The target was an HTH marR-type domain-containing protein from Litorimonas.

Target sequence: MSATETIFAPRLVAVTDCPRPQPKKPSRDRQSRKDSLAFWHRVTLQTVRSDAPDLSARQLAMLMTIYLEDGPHTVRSLAKHLDVTKAAISRATDSLCKIGYIERKPDHRDKRSVILARTSAGIHFLSEFADIIQSERS

Starting minibinder sequence: GIEELARIVKEAIERVLDASAEAVNLAIEAYFLVKNAKNSEDAEELEKEIKKIIKAIKKALEKEKKQ

The predicted pose of the binder on its target:
Amino acid sequence: MSATETIFAPRLVAVTDCPRPQPKKPSRDRQSRKDSLAFWHRVTLQTVRSDAPDLSARQLAMLMTIYLEDGPHTVRSLAKHLDVTKAAISRATDSLCKIGYIERKPDHRDKRSVILARTSAGIHFLSEFADIIQSERS
Amino acid sequence: GIEELARIVKEAIERVLDASAEAVNLAIEAYFLVKNAKNSEDAEELEKEIKKIIKAIKKALEKEKKQ
């Protein structure tokens, strides 16, 4: 088993039914799925071409959860939210802290826990990532 | 001008770090618009939108202070 990250792998392994209310009328034919893959291909291509650090799918999902959902965020809550082990979250936390996209702060409600906090660098990264997504959407 | 709005947005970003996800989303949008205004033919229109978002950020932060 390799420790190599799979960046943006289209892993739809959660066969869970995760309904997302959307205003548009989604199509399920082959052309619509092809267009969706082509869109994501362009996004990932532009992401790789950027100077930003490569993030694994887990790291990106974790980062977006911390910024786009209300806190507090902890290793335990993120492990539950992403349905992965706390060890995997801890390793992703170390990586995100090293590049400066999150930081650890004391959790005054639970001394055995730390809060995974946002940084300005993380906001800048996510703003640029959103720009890439929007620019590739036609 | 756009340089003054960029300074205000930079300060707002620091204030939203401990705030709600709503405030963070507004700051992400504001940063994007400031970046695009520097390279846009429609800088005046973008500046109006940036001012609207700055006002929305301040309103969100004030609401959250009341806890």

Every structure and binding outcome here was computed rather than measured.

The first step put L17->V + K38->R into the binder, and the predicted result was a loss of binding. L17, in the first helix, had rested against the target's R118, T119 and I123, with a backbone hydrogen bond to R118. The shorter valine lost both I123 and that bond, while position 38 made no lasting contact either way. That suggested leucine's reach mattered, though neither substitution was tested alone.

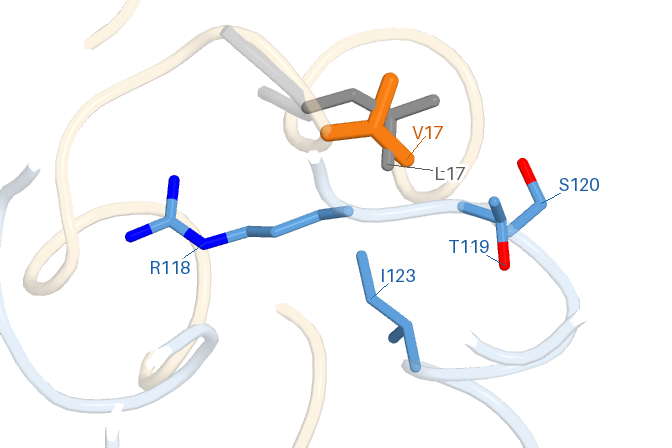
L17->V by the target's R118, T119, S120 and I123, with the old side chain gray, the new one orange and target residues blue. Dashes in these pictures mark polar contacts in a single prediction; the discussion ignores those that don't recur across predictions.

Next came K35->R, in the binder's second helix, which was classed as affinity-reducing in the prediction. Lysine had formed a salt bridge with the target's E128. Arginine paired with D131 instead, and the binder's F32 picked up the target's Q134. One acidic partner had replaced another, and the contacts did not explain why this fared worse.

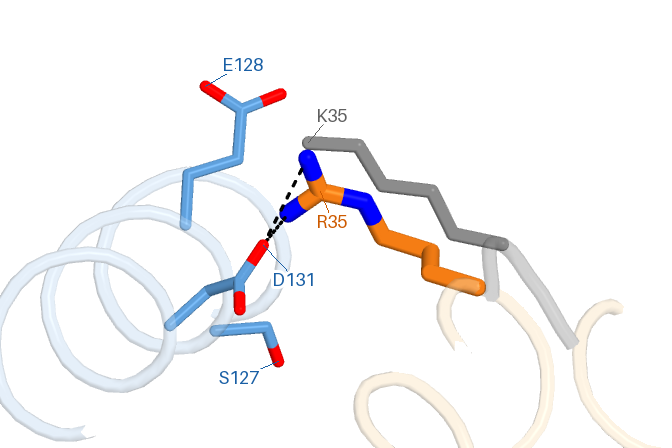
K35->R with the target's S127, E128 and D131.

Once the binder acquired L17->M + A21->I, the complex was expected to be far less stable. No reliable binding arrangement emerged. A21, early in the second helix, had nestled against the target's L68, E69 and D70, its backbone hydrogen-bonded to D70. A branched isoleucine may have fitted poorly there, but the flexible methionine could also have disturbed leucine's packing.

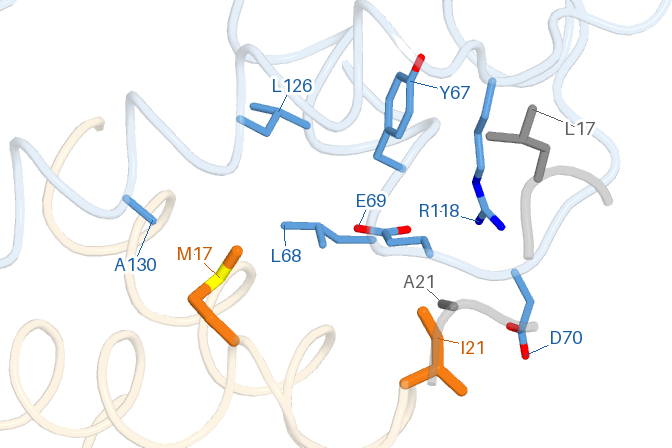
L17->M + A21->I with the target's Y67 to D70, R118, L126 and A130.

Carrying S20->W + K35->Y, the binder was predicted to bind far worse than the running best, still the starting design. Its placement became uncertain. S20, in the loop between the first two helices, had only grazed the target's D70 and R118. Tryptophan added great bulk there, and tyrosine removed the charge that had paired with the target's E128. Either could have been costly.

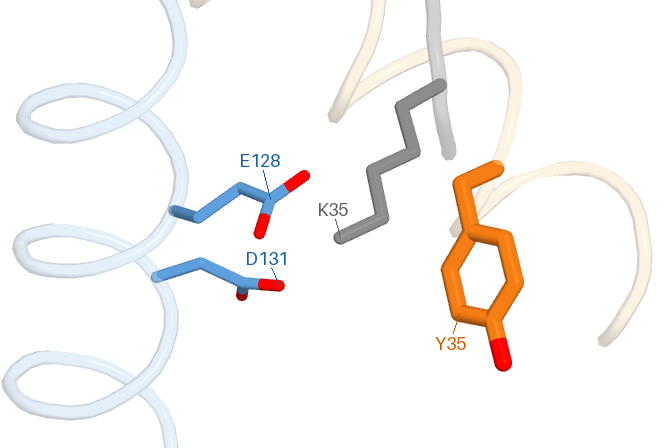
K35->Y, laid onto the earlier design's pose, with the target's E128 and D131.

Modelled binding strength for the E14->Y + D18->Y variant seemed far lower than for the running best. In the binder's first helix, E14 had hydrogen-bonded to the target's S120, and in the loop, D18 had formed a salt bridge with the target's K105. The variant could not be placed with confidence, perhaps because large, neutral rings were poor substitutes for those acids.

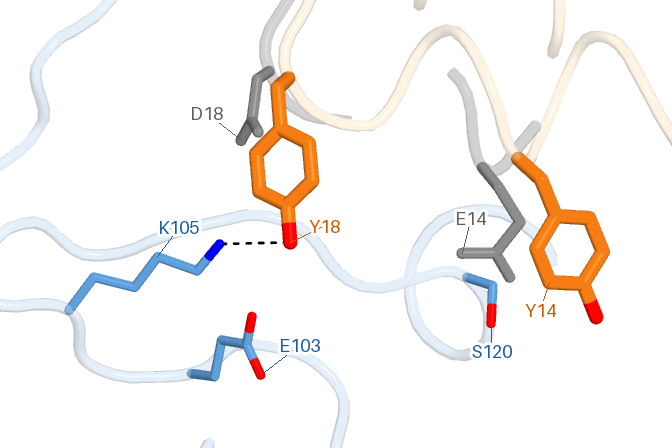
E14->Y + D18->Y with the target's E103, K105 and S120.

When the binder took on A21->V alone, the computed result was weaker binding. Valine kept alanine's contacts with the target's L68, E69 and D70. Farther away, however, the target's I123 lost touch with the binder's L17 and met its I28 instead. I would infer that even a little extra bulk at position 21 shifted how the helices sat.

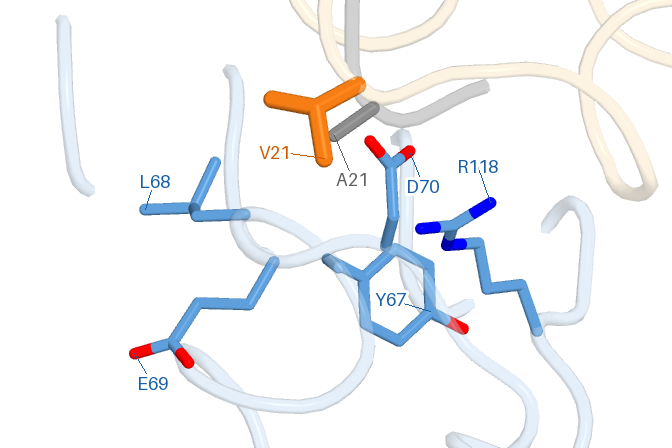
A21->V with the target's Y67 to D70 and R118.

The following step, F32->R, was predicted to be strongly affinity-enhancing. Phenylalanine, in the binder's second helix, had lain against the target's D131, with a backbone hydrogen bond to S127. Arginine gave up that bond but formed a salt bridge with D131 and packed along A130, D131 and Q134. The binder's N36 also gained a hydrogen bond to D131, and its N25 reached the target's L68. A long, positive side chain evidently suited this acidic spot better than a nonpolar ring. This became the running best.

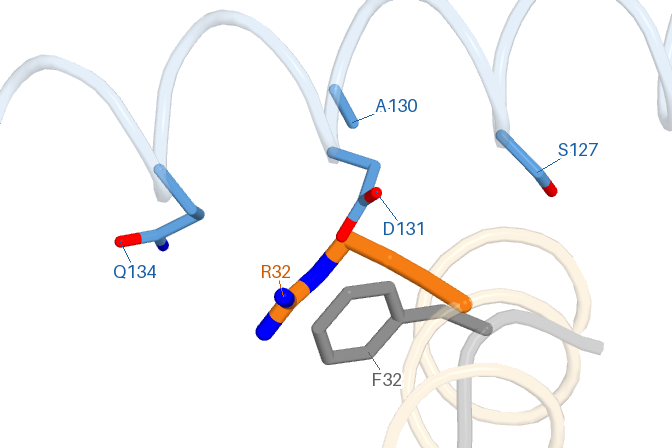
F32->R with the target's S127, A130, D131 and Q134.

With A19->P + Y31->L added to that binder, the complex was expected to be much less stable. No dependable pose was found. The backbone of loop residue A19 had hydrogen-bonded to the target's R118, and proline, which is rigid and lacks an amide hydrogen, may have upset that geometry. Leucine also replaced a ring that had lain on the target's H124 and S127, so the cause stayed unresolved.

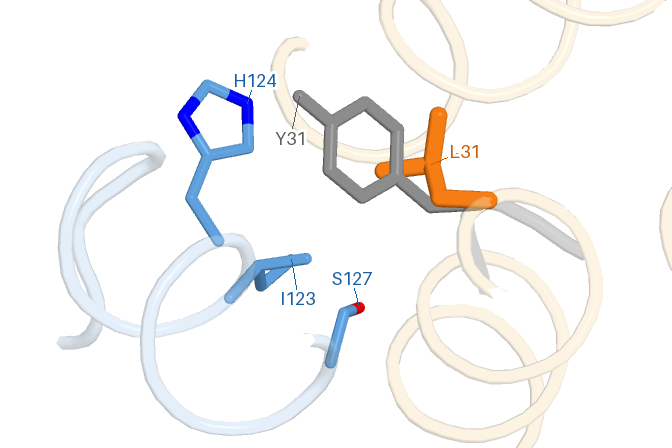
Y31->L, laid onto the earlier design's pose, with the target's I123, H124 and S127.

Bearing L17->A + A21->G, the binder bound far worse than the running best in the prediction. Again its position was uncertain. Alanine removed most of the side chain that had covered the target's R118, T119 and I123. Glycine removed the methyl group beside the target's L68 to D70, and it tends to loosen helices. Shrinking both together probably left too little packing.

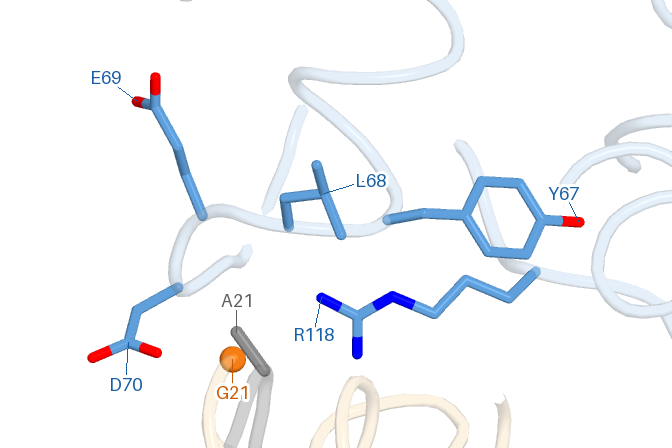
A21->G with the target's Y67 to D70 and R118.

For the L17->V + I28->A variant, predicted binding strength fell far below that of the running best. Valine again lost the target's I123 and the hydrogen bond to R118. I28, in the binder's second helix, had packed against the target's I123, L126 and S127, whereas alanine kept only S127. The binder's V24 now touched I123, but other contacts fell away, suggesting that this hydrophobic patch needed fuller side chains.

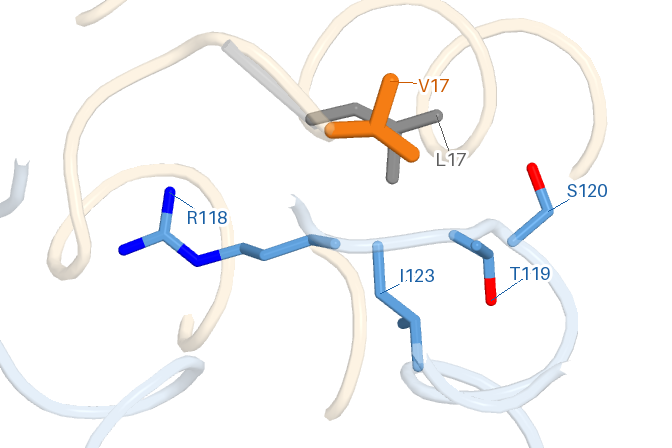
L17->V with the target's R118, T119, S120 and I123.

Giving the binder N25->M produced essentially no change in predicted binding. Asparagine and methionine both leaned on the target's L68 from the second helix. A more hydrophobic side chain might suit a leucine neighbour, but it found no new partner, and the substitution was not carried forward.

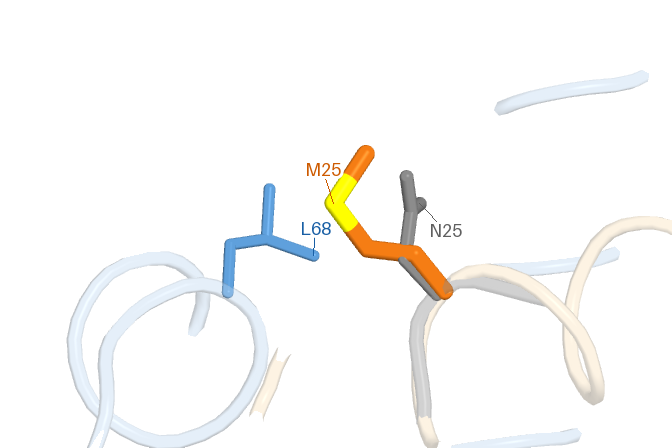
N25->M with the target's L68.

The mutant V24->W + K35->N was computed to be severely affinity-reducing. It had no trustworthy placement. V24, in the binder's second helix, had fitted against the target's Y67 and R118, where tryptophan may have been too large. Asparagine, meanwhile, could not preserve lysine's salt bridge with the target's E128. The two effects could not be separated.

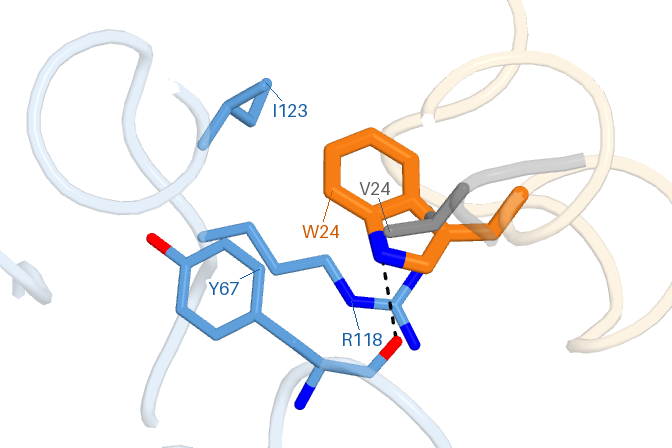
V24->W with the target's Y67, R118 and I123.

After the binder acquired S20->A + A21->M, the modelled complex was far less stable. Its geometry was unreliable too. Serine had had little contact to lose, though its hydroxyl might have supported the binder's loop. Methionine put a long side chain where alanine had sat close to the target's L68 to D70, so crowding was plausible but unproven.

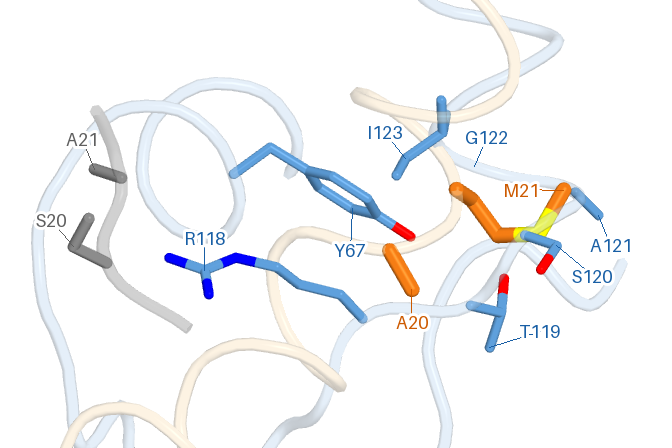
S20->A + A21->M, laid onto the earlier design's pose, with the target's Y67 and R118 to I123.

Carrying A21->Y + Y31->S, the binder was expected to bind much worse than the running best. Tyrosine at position 21 kept the backbone hydrogen bond to the target's D70 but no longer packed against it, and the binder's N25 lost the target's L68. Serine at position 31 traded packing on the target's H124 and S127 for a hydrogen bond to S127. The result fitted a preference for alanine at 21, without isolating it.

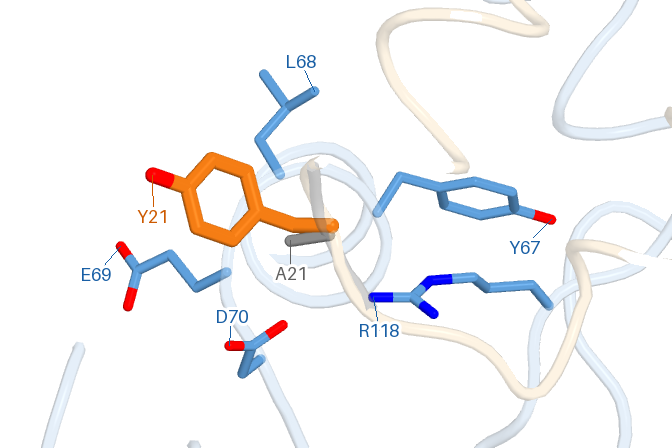
A21->Y with the target's Y67 to D70 and R118.

Computed binding strength for L17->Y + Y31->W was far lower than for the running best. Tyrosine at position 17 hydrogen-bonded to the target's K105 and still touched R118, but lost T119, I123 and the backbone bond to R118. Tryptophan kept the packing at position 31 and added a hydrogen bond to the target's H124. The new polar contacts apparently could not make up for leucine's fit.

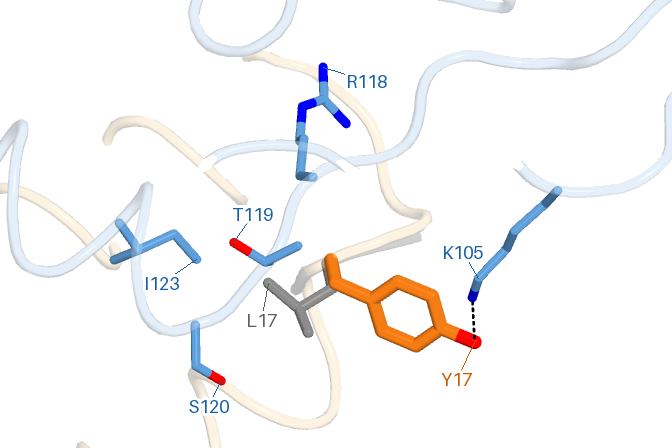
L17->Y with the target's K105, R118, T119, S120 and I123.

When the binder took on L17->T + K38->E, the prediction was a loss of binding. Like valine, the short, branched threonine kept the target's R118 and T119 but missed I123 and the backbone hydrogen bond. Position 38 still had no steady partner. Lost packing at 17 seemed the likelier cause, although reversing a charge near an acidic surface could have contributed.

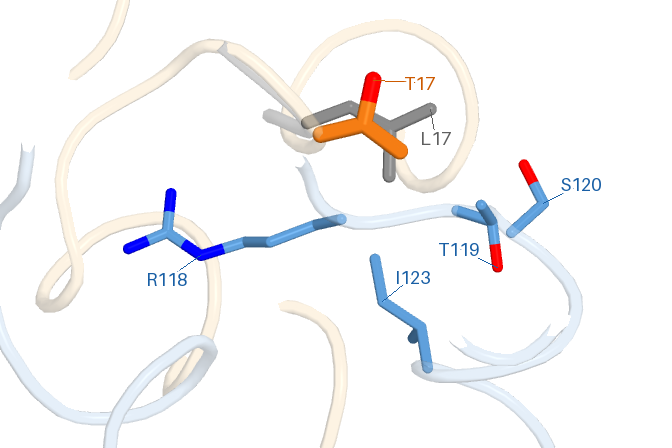
L17->T with the target's R118, T119, S120 and I123.

The mutant Y31->A + K35->R was classed as affinity-enhancing in the prediction, and it became the running best. Alanine barely brushed the target's H124 and S127, and the binder's I28 lost its backbone bond to S127. Arginine, however, hydrogen-bonded to the side chain and backbone of S127, packed on S127 and E128, and formed a salt bridge with D131. K35->R had fared worse beside Y31 and F32, so its value seemed to depend on its neighbours. Removing the tyrosine ring may have made room, but neither substitution was tested alone with R32 present.

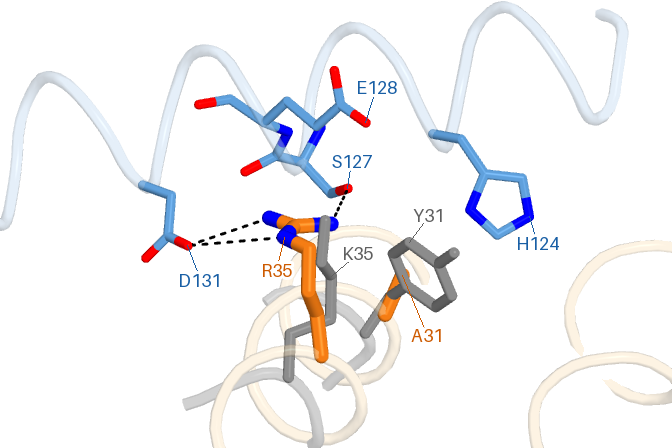
Y31->A + K35->R with the target's H124, S127, E128 and D131.

That design, carrying Y31->A + F32->R + K35->R, was the best overall, with a confidently modelled interface and far better predicted binding than the start.

Final sequence: GIEELARIVKEAIERVLDASAEAVNLAIEAARLVRNAKNSEDAEELEKEIKKIIKAIKKALEKEKKQ

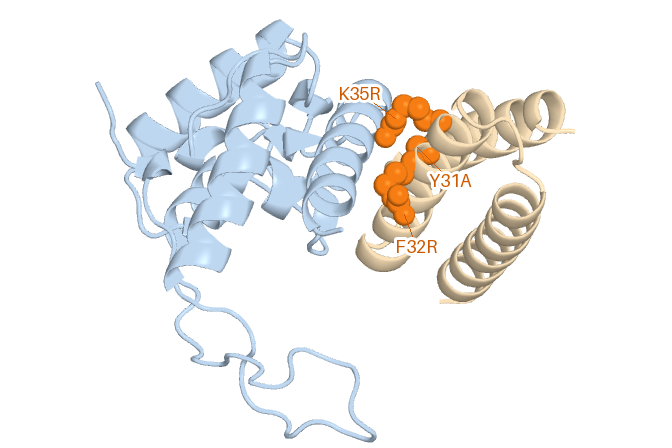
The whole final complex, with the target pale blue, the binder pale orange and the side chains changed from the start as orange spheres.

So what did this target want? The predictions favored hydrophobic side chains of the right size: the binder's I13 and L17 on the target's I123, V24 against Y67 and R118, and I28 against L126. They favored alanine at binder position 21, close to the target's L68 to D70. The best design also kept E14 and D18 facing the target's S120 and K105, and the backbone bonds from L17 and A19 to its R118.

The clearest predicted gain came from positive charge near the target's D131, through arginine at binder position 32, supported by N36. Arginine at 35 was favored in the company of R32 and a small residue at 31, while position 25 tolerated either asparagine or methionine. The predictions argued against enlarging A21 and, less directly because those substitutions came in pairs, against replacing L17, shrinking I28, or putting proline or bulky rings in and around the binder's loop.